Biochemist: The target is a DUF4288 domain-containing protein from Leptolyngbyaceae: MQEQLASYQTAKITVLVSAAFSLCMYEIHVLRASAEAVESDERYPLGERYPITILSRQPEGEETDYELAAERAFLAGWDDFEFDITRALVVASEKEHLISDEILAEAFRHALFNEAAVVVYTNSLSDSE

The starting minibinder is: MERRRRRRAERGEDAGIYVEFVGRPAVARAFFRLLFRANQMAKEPGGREEALFMFEEILERFRDRMSEEDLELLRRLYEKVAAR

Co-folded model of the target and the binder:
């Protein structure tokens, strides 16, 4: 009787801790790509291509899931991704301090809490060629 | 829901660098995930007809639940695939 009760309490704690670890154990896959803008935006013309960085949250230890990253960036209005797999980086959730660029650090924090962020670079590349 | 956030480039002569945050309501996320799947199907060899069917199903399911801007995106993708 007492062993059964202790077993139930232990199992409940284990489940809660496992769920918490699952939610807290993330990495950000920082992916470089070019893509087409497919939603209207005053900042960049519809249908133009831009360099982007996709910050995609994945559970720790997983290989980069490019389809997942593409889906997330599509939700942000991007399509026709051309990834540069040689420039992909994986940054653990506790390593934000290694990101010196303030814009990228903000995107990193957002991706940690909300699954993804997209940084868009609208310099001369968007209209010139 | 505000899904768009602009990185401040108010000081200096910074190039246009913008951060887009993925933060849509649950119903919008479902719509865009299905839209993504249909769009990817359209890019597969021989996937045109299935993609068109998928777009039509999405439109029927979400017509009364999405903004005109979101539905316009669906229409543009549909027309692009249908024109092939």
């Amino acid at each position: 009787m007492q062993e059964q009760l202790a077993s139930y309490q232990t199992a409940k704690i284990t489940v809660l801790v496992s769920a918490a670890f699952s939610l807290c154990m993330y990495e950000i896959h920082v992916l470089r790509a070019s893509a087409e803008a497919v939603e209207s935006d005053e900042r960049y013309p519809l249908g133009e291509r831009y360099p982007i960085t996709i910050l995609s949250r994945q559970p720790e230890g997983e290989e980069t899931d490019y389809e997942l990253a593409a889906e997330r960036a599509f939700l942000a209005g991007w399509d026709d991704f051309e990834f540069d797999i040689t420039r992909a980086l994986v940054v653990a959730s506790e390593k934000e301090h290694l990101i010196s660029d303030e814009i990228l650090a903000e995107a990193f924090r957002h991706a940690l809490f909300n699954e993804a962020a997209v940084v868009v670079y609208t310099n001369s590349l968007s209209d010139s060629e | 829901m505000e899904r768009r956030r602009r990185r401040r480039a108010e000081r200096g002569e910074d190039a246009g660098i913008y951060v887009e945050f993925v933060g849509r309501p649950a119903v919008a996320r479902a719509f865009f995930r299905l839209l993504f799947r249909a769009n990817q199907m359209a890019k597969e060899p021989g996937g045109r007809e299935e993609a068109l069917f998928m777009f039509e199903e999405i439109l029927e399911r979400f017509r009364d639940r999405m903004s005109e801007e979101d539905l316009e995106l669906l229409r543009r993708l549909y027309e692009k695939v249908a024109a092939r």

Structural biologist: All structures and changes in binding here are computed predictions, unconfirmed by measurement.

Biochemist: What do the binder loop mutations R7F and F21V do?

Structural biologist: The modelled interface holds level. F7 settles against target E106, which R7 only grazed, but V21 loses the phenylalanine's contact with target H110. Gains and losses may cancel.

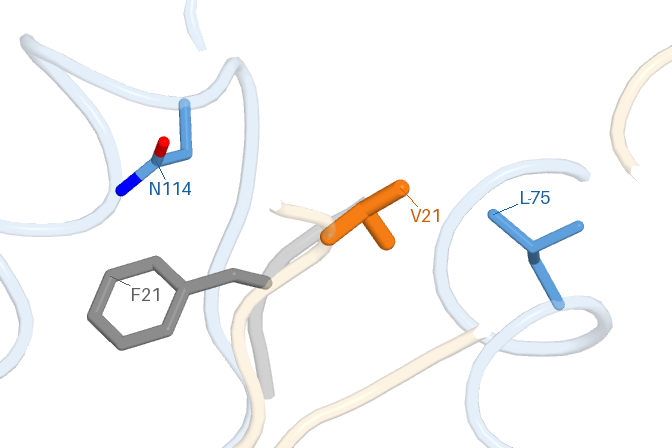
F21V near target L75 and N114, with the old binder overlaid on the new pose: old side chain gray, new orange, target residues blue. Each close-up shows one of several predicted models, with close polar atoms joined by dashes; the description keeps to bonds found in a majority of the models.

Biochemist: And R4F, V22R and R24S, also in loops?

Structural biologist: The modelled interface deteriorates sharply, leaving no reliable pose. R4 had no steady contact, but V22 lay against target L75 and A116, and R24 hydrogen-bonded to the L75 backbone. Disturbing that patch is a plausible cause.

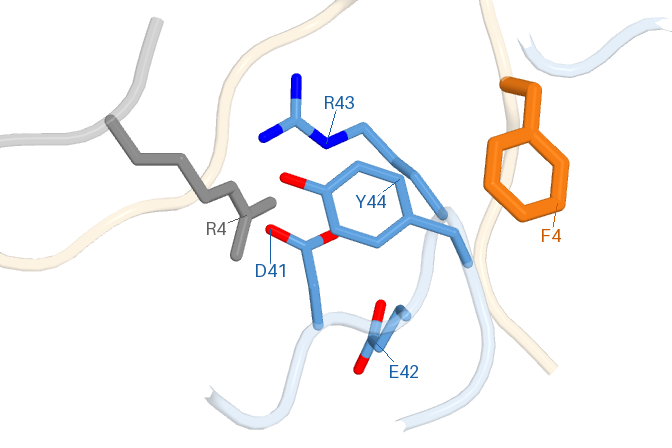
R4F overlaid on the earlier pose, near target D41, E42, R43 and Y44.

Biochemist: What about R7L with Q40R, in helix 2?

Structural biologist: The modelled interface deteriorates. L7 reaches target I103, and R40 trades a faint touch on target D79 for a salt bridge with E67. Those gains don't explain the decline.

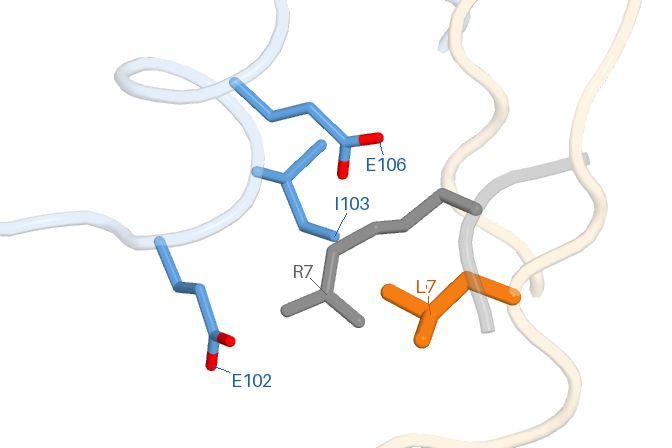
R7L beside target E102, I103 and E106.

Biochemist: How do A15K, V19I and L73V fare?

Structural biologist: They improve the modelled interface, and this variant becomes the reference. In the binder's strand, V19 touched target A107; the longer isoleucine also reaches I103 and E106, perhaps filling space better. K15, in helix 1, gains a backbone hydrogen bond to target N123, while V73, in helix 4, keeps target E39 but loses V38. No single mutation can take the credit.

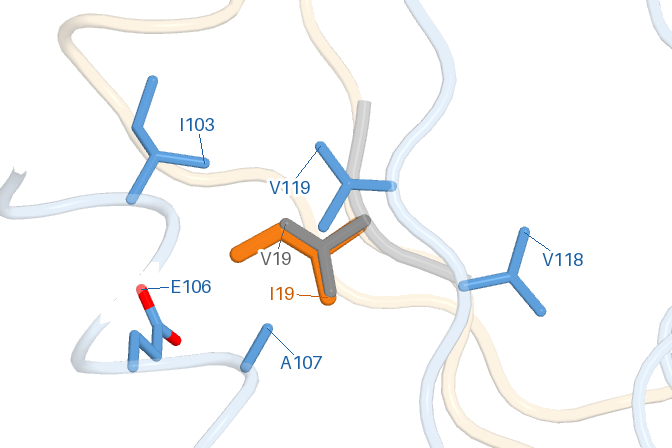
V19I among target I103, E106, A107, V118 and V119.

Biochemist: Then G12Y, V22M and K43Y?

Structural biologist: The modelled interface deteriorates badly, with no dependable placement. Bulk arrives where G12, in helix 1, skimmed target I103 and where V22 met target L75. Helix 2 also loses K43's salt bridge to target D79. Any could matter.

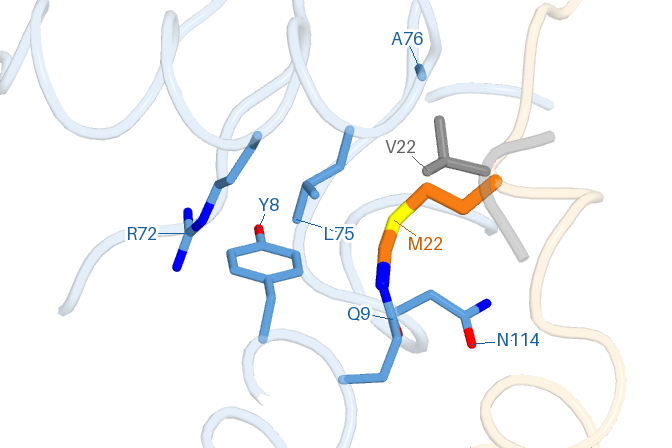
V22M near target R72, L75, A76 and N114.

Biochemist: What happens with R33D, F36M and K80A?

Structural biologist: Again the modelled interface deteriorates steeply, and the pose is uncertain. In helix 2, R33 brushed target E71, which aspartate might repel, and F36's ring covered target A70, E71 and F74. In helix 4, alanine cannot keep K80's salt bridge to target E36.

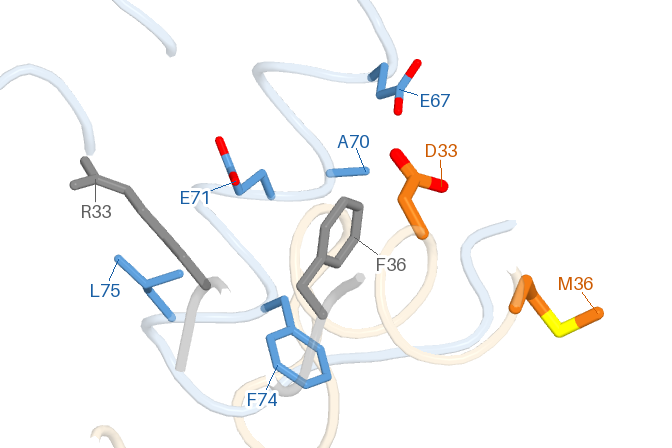
F36M and R33D overlaid on the earlier pose, near target E67, A70, E71, F74 and L75.

Biochemist: And K15R, E20K and L35D?

Structural biologist: A large deterioration of the modelled interface, with no trustworthy pose. K15 bonded to target N123. The strand's E20 paired with target R43 and hydrogen-bonded to Y44, so lysine would put positive beside positive. L35D, in helix 2, brings charge where leucine met the greasy target F74. Both charge changes look unfavorable.

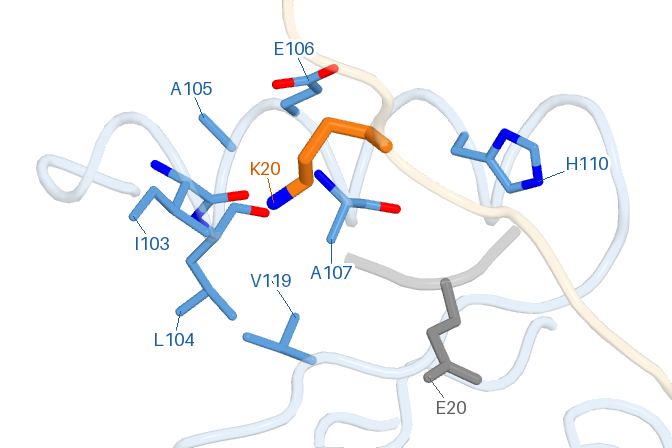
E20K overlaid on the earlier pose, with target I103, E106, A107, H110 and V119.

Biochemist: What of R24Q, F36W and K43Q?

Structural biologist: The modelled interface deteriorates severely, and no pose is convincing. Neutral glutamines cannot maintain the salt bridges to target E39 and D79, and tryptophan may be too large for F36's place beside target F74.

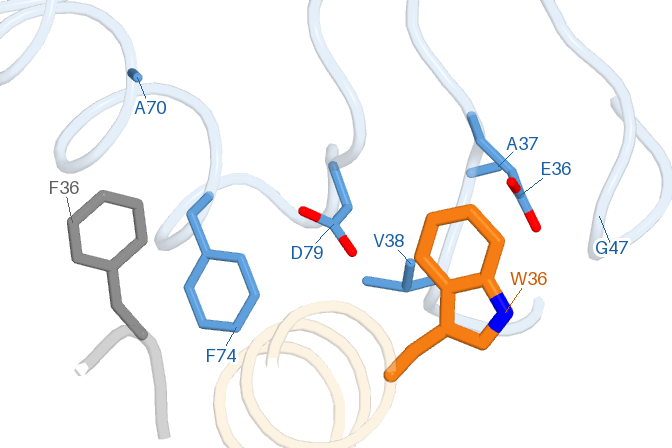
F36W overlaid on the earlier pose, near target V38, A70, F74 and D79.

Biochemist: R11V alone, in helix 1?

Structural biologist: The modelled interface is essentially unchanged, so the reference stays. A salt bridge to target E102 gives way to glancing contacts with E102 and I103, suggesting the bridge is dispensable.

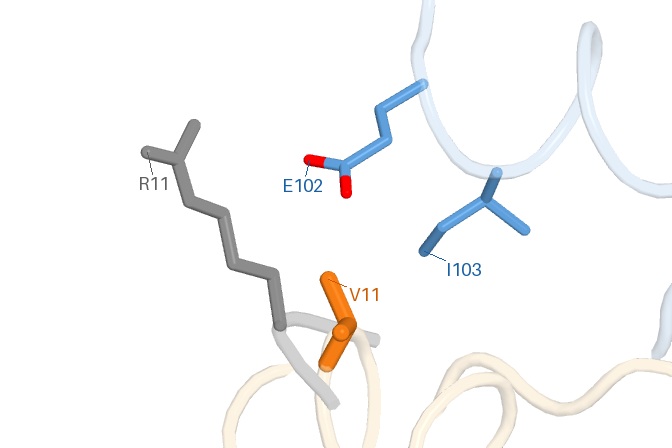
R11V beside target E102 and I103.

Biochemist: How about R24E with F36P?

Structural biologist: The modelled interface deteriorates drastically, with no settled pose. Glutamate would repel target E39, R24's partner, while proline removes the ring from target F74 and may distort helix 2.

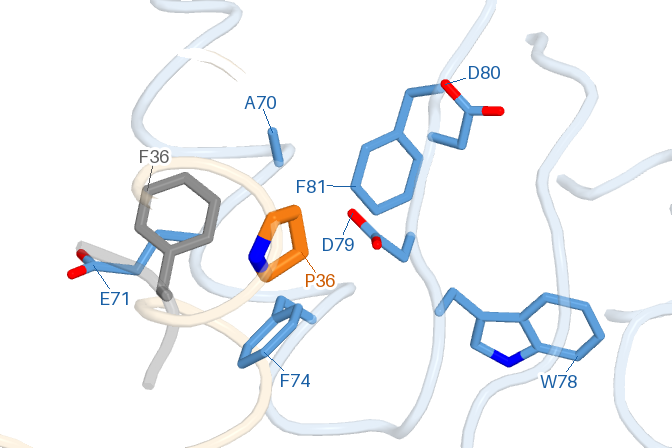
F36P overlaid on the earlier pose, near target A70, E71, F74 and W78.

Biochemist: And V22R by itself?

Structural biologist: That alone makes the modelled interface deteriorate sharply, with the binder's position unresolved. Valine rested on target L75, and a long, charged side chain probably suits that nonpolar spot poorly. This could account for the earlier V22R variant too.

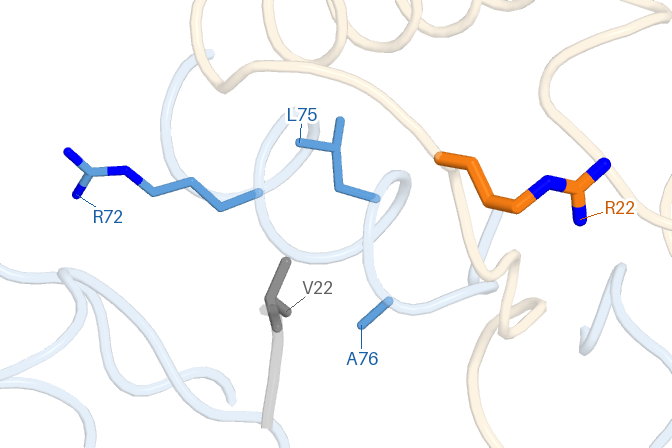
V22R overlaid on the earlier pose, near target R72, L75 and A76.

Biochemist: What do F21Y and F36G give?

Structural biologist: A heavy deterioration of the modelled interface, without a credible pose. Tyrosine adds a hydroxyl where F21 met target H110. Glycine strips away F36's cover of target A70, E71 and F74 and tends to loosen helices, making it the likelier cause.

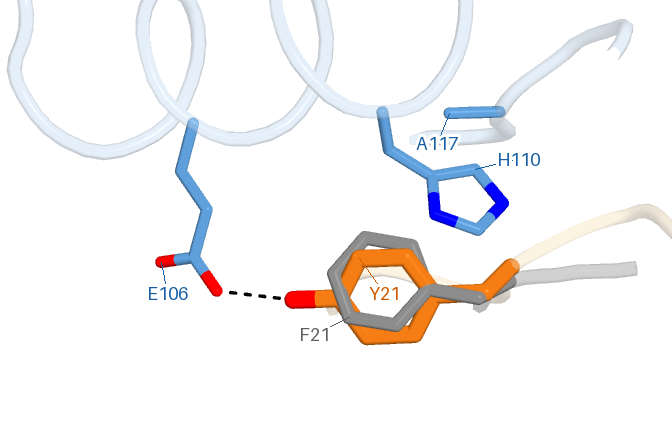
F21Y near target E106, H110 and A117.

Biochemist: R8A in helix 1, with G23D in a loop?

Structural biologist: The modelled interface improves, giving a new reference. R8 only grazed target R43, and neither new residue makes steady contact. Elsewhere, binder R5 gains a salt bridge to target E39, and binder R33 meets target L75. The benefit may be indirect.

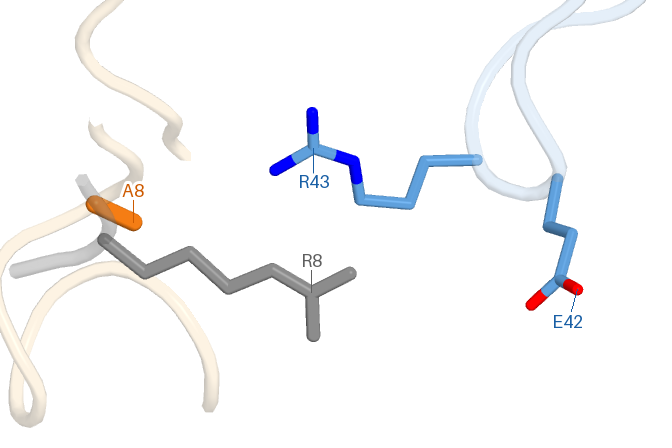
R8A near target E42 and R43.

Biochemist: What does F21V do alone on this reference?

Structural biologist: It improves the modelled interface and is carried forward. Valine touches target H110 just as phenylalanine did, so the contacts don't explain the gain. The earlier neutral result included R7F and had a different background.

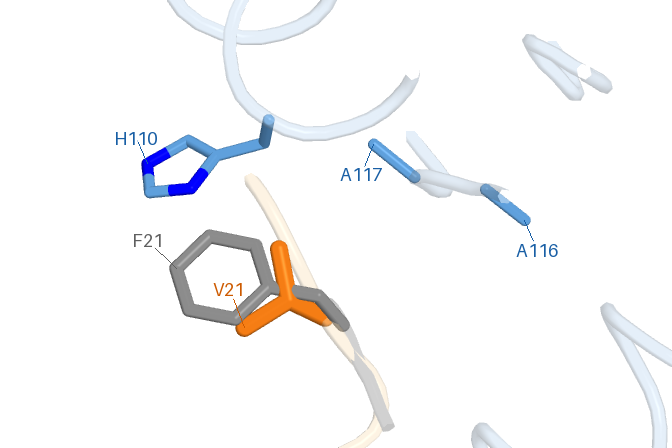
F21V beside target H110, A116 and A117.

Biochemist: And E13V, G16A and F36M?

Structural biologist: The modelled interface deteriorates greatly, and placement is unreliable. E13, in helix 1, had no steady contact. The loop's G16 made backbone hydrogen bonds with target T122, possibly in a shape alanine resists. F36 again loses its ring beside target F74.

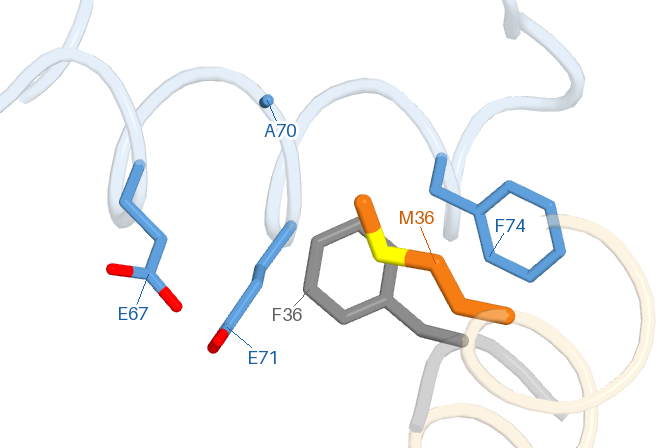
F36M beside target E67, A70, E71 and F74.

Biochemist: What about R7E?

Structural biologist: The modelled interface stays much the same, and so does the reference. Arginine sat near target R43 and glutamate sits near target E106, apparently exchanging one repulsion for another.

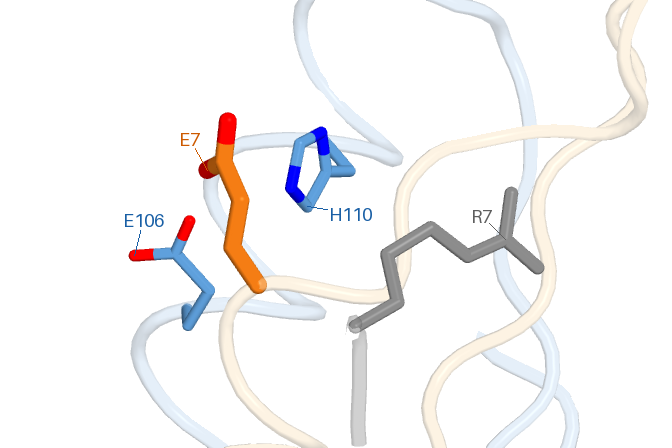
R7E near target E106 and H110, with the old binder overlaid on the new pose.

Biochemist: And I19F, in the strand?

Structural biologist: Here the modelled interface deteriorates. The ring keeps target E106 and A107 and reaches H110 and A117, but leaves I103. A branched aliphatic side chain seems to fit better, despite touching fewer residues.

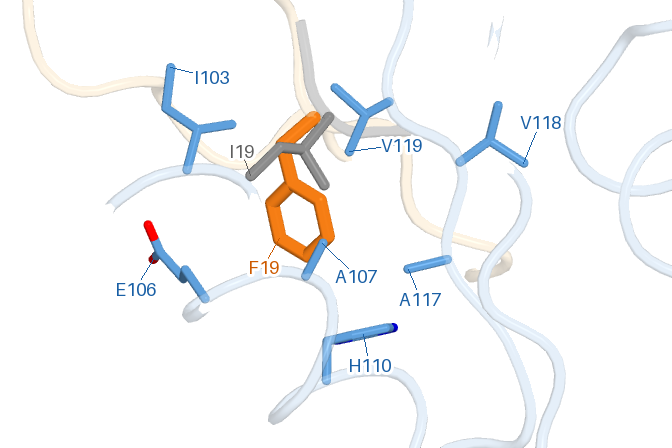
I19F among target I103, E106, A107, H110 and A117.

Biochemist: How do G12A and R29L turn out?

Structural biologist: The modelled interface improves, and both join the reference. A12 rests on target I103, which glycine only skimmed, and alanine generally steadies helices. In helix 2, L29 keeps arginine's contact with target L75, now with a wholly nonpolar side chain. Binder Y18 and E20 also settle against target Y44. Either mutation could be responsible.

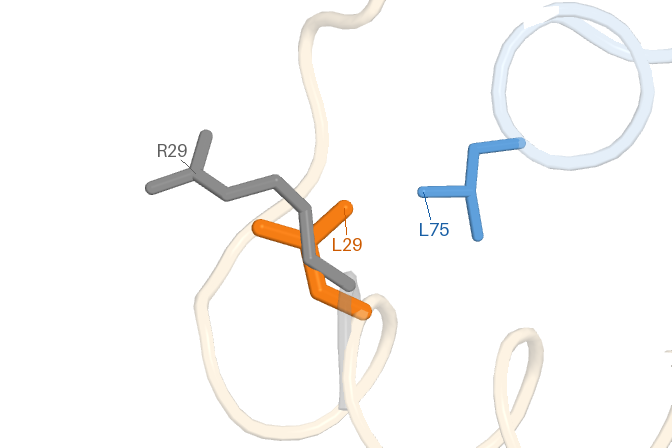
R29L beside target L75.

Biochemist: What about Y18G, I19M and F32A?

Structural biologist: The modelled interface deteriorates markedly, leaving no dependable pose. The strand loses Y18's ring from target R43, Y44 and T122, and I19's branched shape from target I103. Helix 2 loses F32's ring from target F74. These losses probably compound.

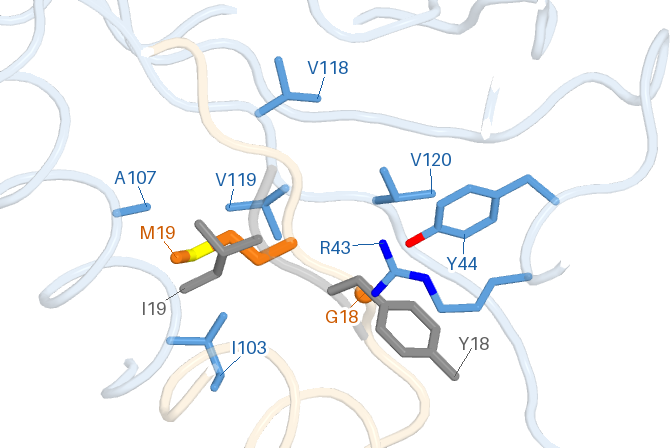
I19M and Y18G near target R43, Y44, I103, A107 and V120.

Biochemist: Which design is best overall?

Structural biologist: The one carrying R8A, G12A, A15K, V19I, F21V, G23D, R29L and L73V. Its modelled interface is confidently predicted and greatly improved over the start: MERRRRRAAERAEDKGIYIEVVDRPAVALAFFRLLFRANQMAKEPGGREEALFMFEEILERFRDRMSEEDLEVLRRLYEKVAAR

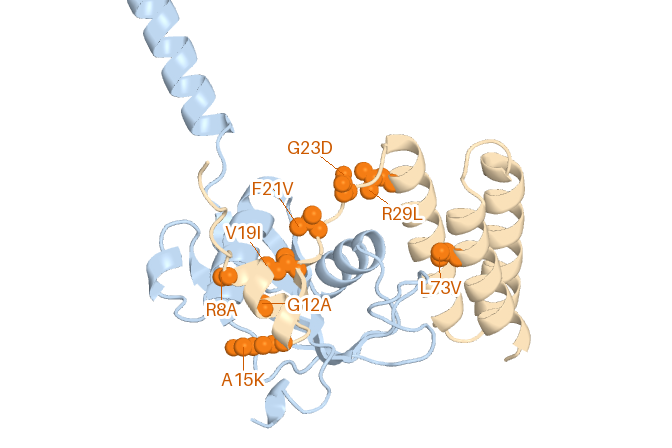
The final complex, with target pale blue, binder pale orange and side chains that differ from the start as orange spheres.

Biochemist: So what does this target want from a binder?

Structural biologist: The predictions favor backbone pairing of binder G16, Y18 and E20 with target T122, V120 and V118. Along that stretch, they favor isoleucine over phenylalanine at 19, against target I103 and A107, and valine at 21, against H110.

They also favor nonpolar cover for target F74, from binder F32, L35, F36 and L77, and for target L75, from binder V22 and L29. Every variant changing F36 fares far worse, although none changes it alone. Binder E20 complements target R43, and binder R24 and K80 complement target E39 and E36, though these pairs are never tested singly.

The predictions argue against arginine at binder position 22 and, less directly, against reversing those charges or removing the aromatic rings at 18, 32 and 36. Extra contacts alone are no guarantee of a better modelled interface.